The target is a WXG100 family type VII secretion target from Ornithinimicrobiaceae. The site is a mostly helical surface, rich in glutamate and arginine, with a few hydrophobic side chains among them. The binder is an antibody Fv.

Target sequence: MPEDVANPRKAELRRLVERAETIEQELDDVLRPARDALAAGAWVSSAARPFEEGLQEARRDLLRGAEATTTALRAEWSTTPARIPAGEPR

Starting design: VH: QVQLVQSGAEVKKPGASVKVSCKASGYTFTRYYIHWVRQAPGQGLEWMGYIYPGSGDTKYNEKFRGKATMTSDTSASTAYMELSSLRSDDTAVYYCARPNGPSSGFAYWGQGTTVTVSS VL: DIVMTQSPSTLSASVGDRVTITCKASQDIFDFLAWYQQKPGKAPKLLISDADTLESGVPSRFSGSGSGTEFTLTISSLQPDDFATYFCQQYWDFPYTFGQGTKLEIK

Binder residues carry H: for the heavy chain or L: for the light chain, and target residues have no prefix. Numbering is sequential along each chain. All structures and outcomes here are computed predictions, and none has been checked by experiment.

## Mutant 1: H:N100 and L:Y91

H:N100->S and L:Y91->F alter residues that only graze E21 and R14, respectively. Predicted binding is essentially unchanged, and the starting design remains the current lead. H:S100 has no lasting contact, while L:F91 makes a backbone hydrogen bond to R14. Neither the lost amide nor the lost hydroxyl seems essential.

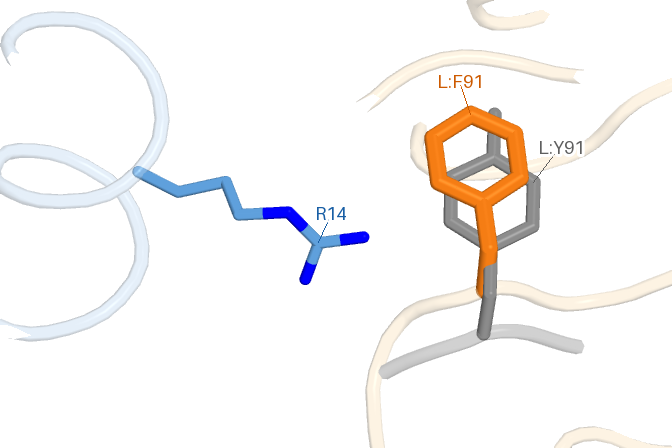
L:Y91->F beside R14, with the old side chain gray, the new one orange and target residues blue. The close-ups each come from a single predicted structure, whose polar contacts are dashed; the text goes by what most predictions agree on, which may be fewer bonds.

## Mutant 2: H:Y33

H:Y33->D puts a short acid in place of a CDR-H1 ring that rests against R74. The mutant ranks lower, and the model cannot place it reliably. Aspartate might attract arginine, but that apparently does not make up for the ring's broad surface.

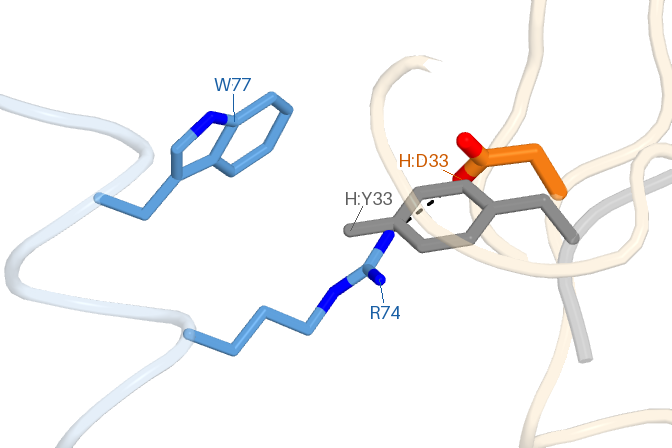
H:Y33->D with R74 and W77.

## Mutant 3: L:D50

L:D50->Y removes a CDR-L2 acid that sits near another negative charge, E18. Computed binding goes down. With no dependable pose, the cause is unclear, though the bulky ring may cost more than any relief from repulsion gains.

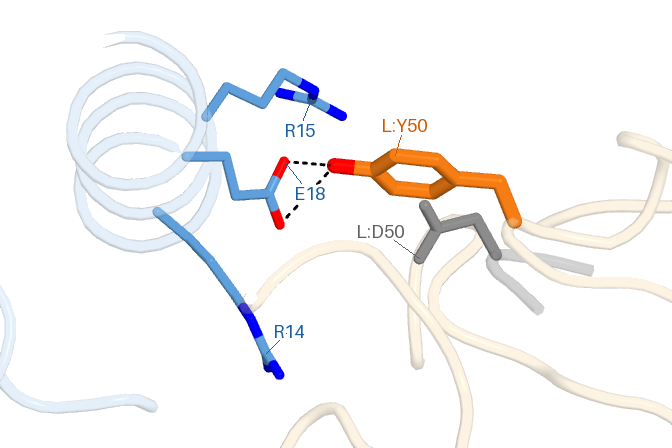
L:D50->Y near R14, R15 and E18.

## Mutant 4: H:Y33 and L:W92

H:Y33->W enlarges the ring against R74, while L:W92->D removes a CDR-L3 ring spanning A6, N7, K10, A11 and A82. By the model, this mutant is far less likely to bind, and its placement is uncertain. Losing tryptophan's wide contact is a plausible cause, but either mutation could be responsible.

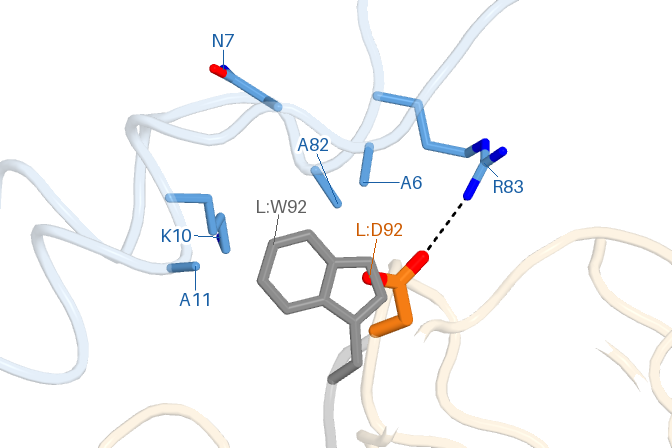
L:W92->D among A6, N7, K10, A11, A82 and R83.

## Mutant 5: H:Y33 and L:F94

H:Y33->F takes the hydroxyl off the ring beside R74, and L:F94->R puts a charge where phenylalanine brushes W77. Predicted binding is sharply reduced. No trustworthy pose emerges, so contacts cannot tell us whether the missing hydroxyl or the new charge matters more.

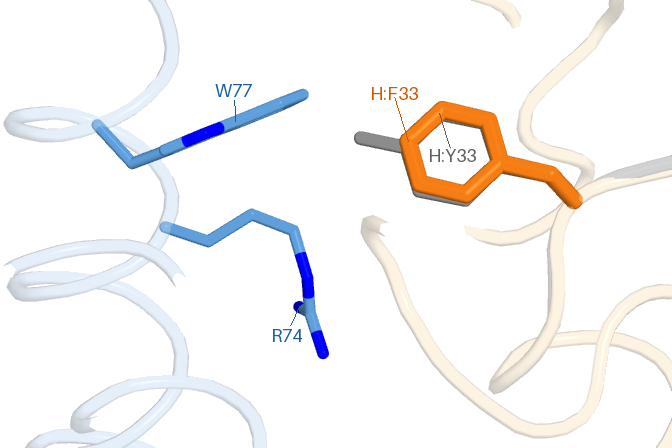
H:Y33->F, laid onto the current lead's pose, with R74 and W77.

## Mutant 6: H:R31 and H:S104

H:R31->D reverses the charge of a residue salt-bridged to E24, and H:S104->Y adds bulk at the fringe of R14 and E18. The pair ranks far lower, with no well-defined complex. Repulsion from E24 is a reasonable suspect, although the tyrosine could also crowd the interface.

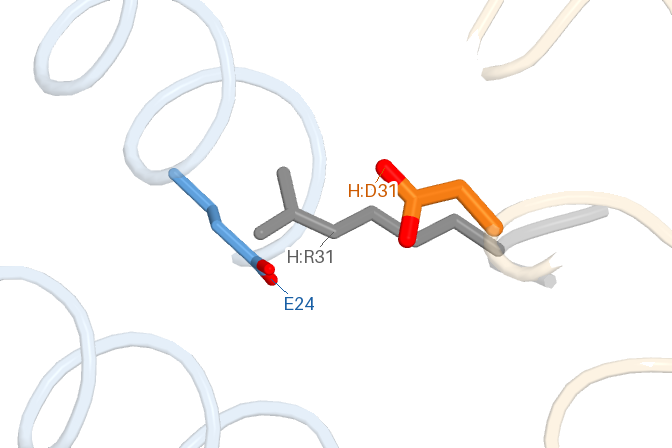
H:R31->D, laid onto the current lead's pose, beside E24.

## Mutant 7: L:Y91 and L:W92

L:Y91->E introduces an acid where tyrosine skims R14, and L:W92->Y shrinks the ring covering A6, N7, K10, A11 and A82. Computed binding stays about level, so neither is kept.

L:E91 forms a salt bridge and a backbone hydrogen bond with R14. L:Y92 still lies against K10, A11 and A82, and hydrogen-bonds to the backbone of N7 and A82. Elsewhere, the hydrogen bond to R74 passes from H:Y52 to H:Y33. Gains and losses may simply balance.

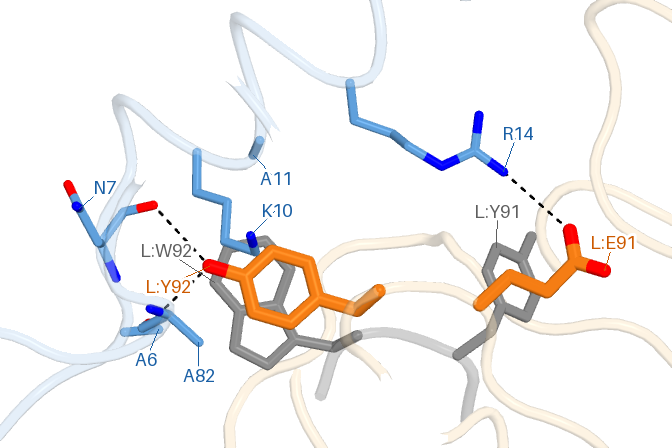
L:W92->Y and L:Y91->E with A6, N7, K10, A11, R14 and A82.

## Mutant 8: H:P102 and L:D52

H:P102->I replaces a CDR-H3 proline nestled against V17 and W77, while L:D52->S changes a residue with no regular target contact. Predicted binding is greatly improved, and this mutant becomes the current lead with both mutations.

H:I102 keeps the old contacts, extends to E18 and E21, and makes backbone hydrogen bonds to R14 and E21. L:F94 also settles against W77, while L:S52 still has no stable partner. Isoleucine offers more hydrophobic surface and the backbone NH that proline lacks. That suggests an explanation, though this mutant does not separate the two mutations.

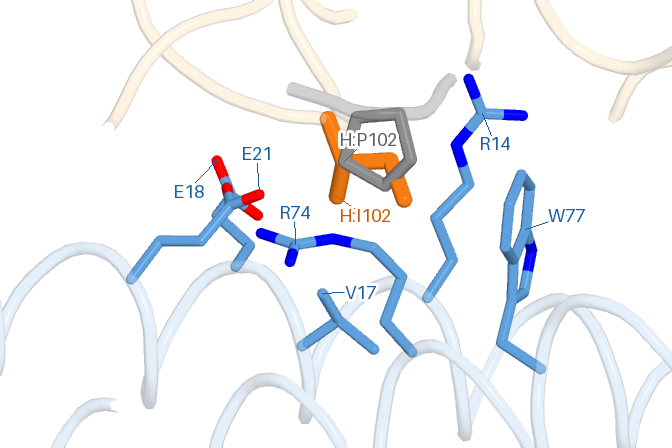
H:P102->I among R14, V17, E18, E21, R74 and W77.

## Mutant 9: H:I102

H:I102->V trims one carbon from the residue now touching R14, V17, E18, E21 and W77. It ranks lower, and isoleucine stays. Valine holds on to V17 and W77 but loses the other contacts, including the backbone hydrogen bonds. Since valine also has a backbone NH, isoleucine's extra reach probably helps seat the loop.

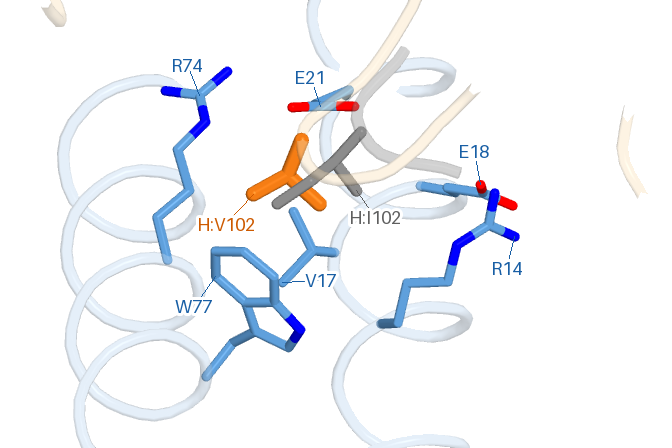
H:I102->V among R14, V17, E18, E21, R74 and W77.

## Mutant 10: H:G101

H:G101->N adds a side chain to the neighboring position, where glycine hardly reaches E21. Computed binding goes up, and the mutation joins the current lead. H:N101 fits against E18 and E21, H:Y33 gains a hydrogen bond to E21, and H:R31 gains a backbone hydrogen bond to Q25. A neutral, polar side chain seems to fill space by these acids without repelling them.

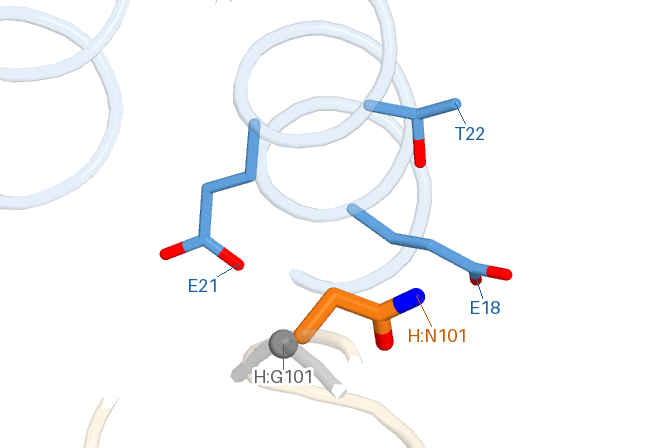
H:G101->N beside E18, E21 and T22.

## Mutant 11: H:R31 and L:F94

H:R31->H replaces an arginine that now forms salt bridges with E24, D28 and E67, and L:F94->L removes the ring against W77. The model finds this mutant much less likely to bind. Histidine hydrogen-bonds to E24 and E67 but forms no salt bridges, and leucine loses steady contact with W77. Either loss, or both, could explain the drop.

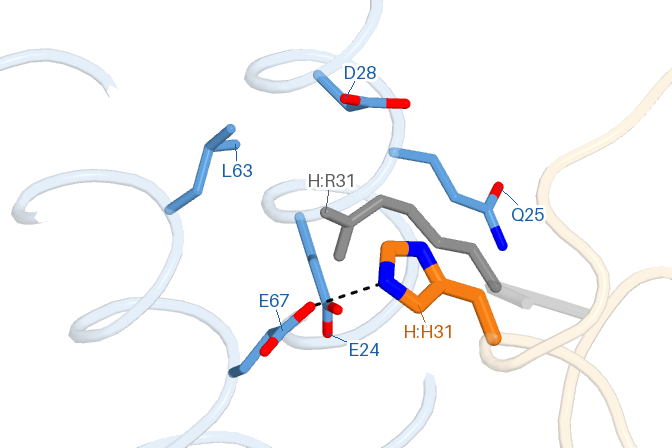
H:R31->H with E24, Q25, D28, L63 and E67.

## Mutant 12: L:D50

L:D50->E lengthens the acid near E18, which in the current lead also forms a salt bridge with R15. Predicted binding is about the same, and aspartate is retained. Glutamate stays near E18 and loses the bridge, while H:S103 switches its hydrogen bond from R15 to E18. The bridge may be dispensable, or shifts elsewhere may offset its loss.

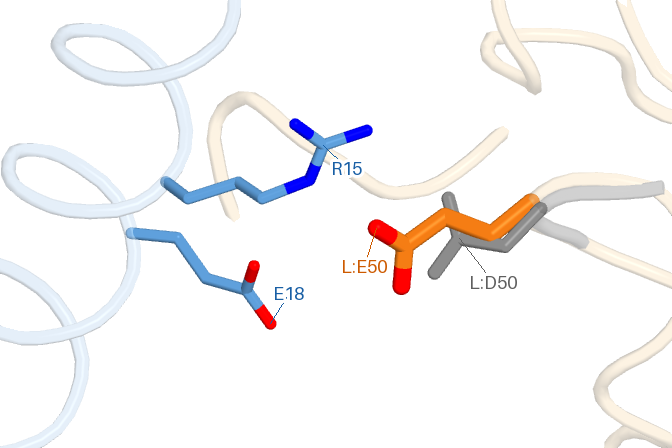
L:D50->E near R15 and E18.

## Mutant 13: H:Y52 and L:F94

H:Y52->D removes a CDR-H2 ring that leans on R74 and hydrogen-bonds to it, while L:F94->W enlarges the ring against W77. Computed binding goes down steeply. H:D52 has no consistent target contact, whereas L:W94 still meets W77. This points toward the lost tyrosine, though a cost from the larger ring cannot be excluded.

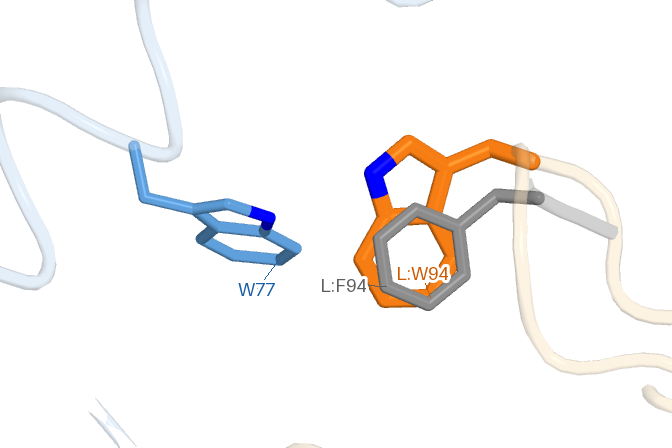
L:F94->W beside W77.

## Mutant 14: H:N101 and L:D31

H:N101->G takes away the side chain against E18 and E21, and L:D31->T replaces an acid salt-bridged to R15. The mutant ranks lower. Glycine again only grazes E21, and threonine offers R15 a hydrogen bond instead. Mutant 10 suggests that the return to glycine could suffice to explain this, leaving threonine's effect unknown.

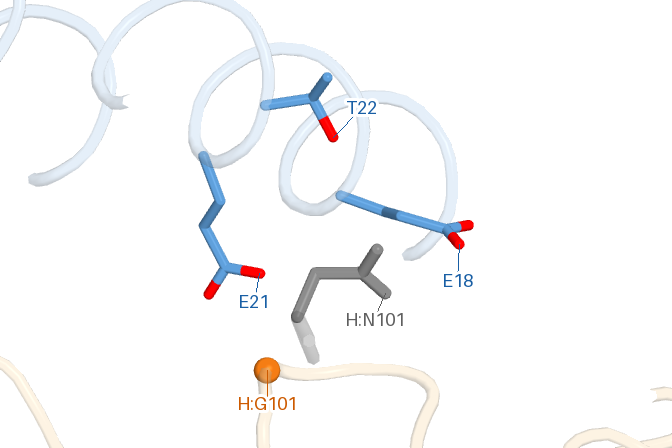
H:N101->G beside E18, E21 and T22.

## Mutant 15: L:D93

L:D93->W swaps a small CDR-L3 acid touching A82 for a large aromatic. Predicted binding is heavily reduced, and the model finds no convincing pose. Crowding or the loss of negative charge near K10 and R83 might be responsible, but there are no contacts to confirm either.

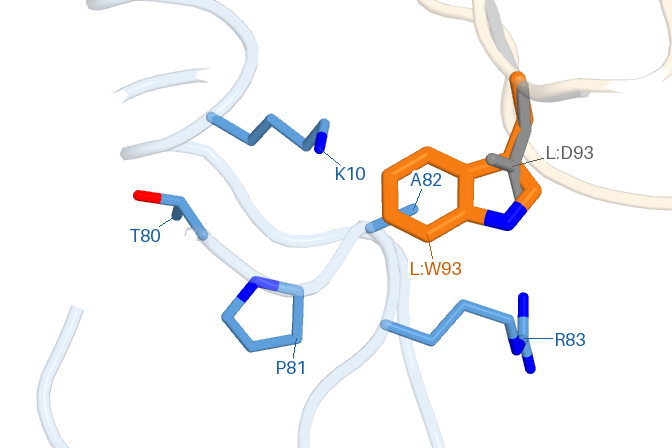
L:D93->W, laid onto the current lead's pose, with K10, T80, P81, A82 and R83.

## Mutant 16: H:R31 and H:N101

H:R31->N removes the charge paired with E24, D28 and E67, and H:N101->F puts a ring where asparagine meets E18 and E21. This mutant ranks far lower. H:N31 only brushes E24, Q25 and D28. H:F101 keeps the old contacts and adds T22, but H:Y33 loses its hydrogen bonds to E21 and R74. The missing salt bridges are a likely cause, and the ring may contribute.

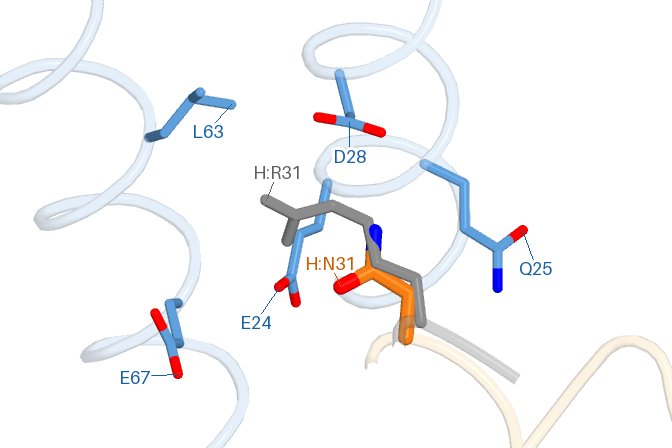
H:R31->N with E24, Q25, D28, L63 and E67.

## What this target wants

The best design is mutant 10, which carries H:G101->N, H:P102->I and L:D52->S. It ranks far higher than the start, and its interface is predicted with confidence.

Final design: VH: QVQLVQSGAEVKKPGASVKVSCKASGYTFTRYYIHWVRQAPGQGLEWMGYIYPGSGDTKYNEKFRGKATMTSDTSASTAYMELSSLRSDDTAVYYCARPNNISSGFAYWGQGTTVTVSS VL: DIVMTQSPSTLSASVGDRVTITCKASQDIFDFLAWYQQKPGKAPKLLISDASTLESGVPSRFSGSGSGTEFTLTISSLQPDDFATYFCQQYWDFPYTFGQGTKLEIK

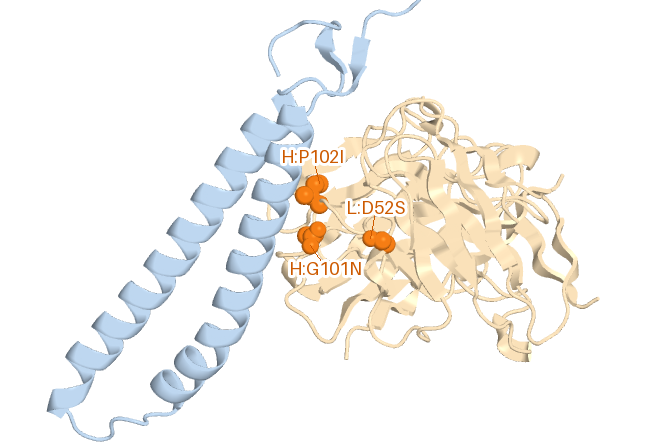
The final complex, with the target pale blue, the binder pale orange and side chains that differ from the start as orange spheres.

The clearest evidence concerns CDR-H3. At H:102, the predictions favor a hydrophobic side chain that covers V17 and W77 and also reaches E18 and E21, with isoleucine ahead of valine. At H:101, they prefer asparagine to glycine beside the acids.

Around this center, they favor arginine at H:31, facing E24, D28 and E67, and tyrosines at H:33 and H:52, next to R74. On the light chain, they favor an aromatic at L:92 over K10, A11 and A82, phenylalanine at L:94 against W77, and an acid at L:50 near R15. The preferences at H:31, H:52, L:92 and L:94 are less certain, since those positions change only in paired mutations.

The predictions argue against giving up the charge at H:31, putting bulky rings at L:50 or L:93, and trading well-seated aromatics for aspartate, even next to an arginine.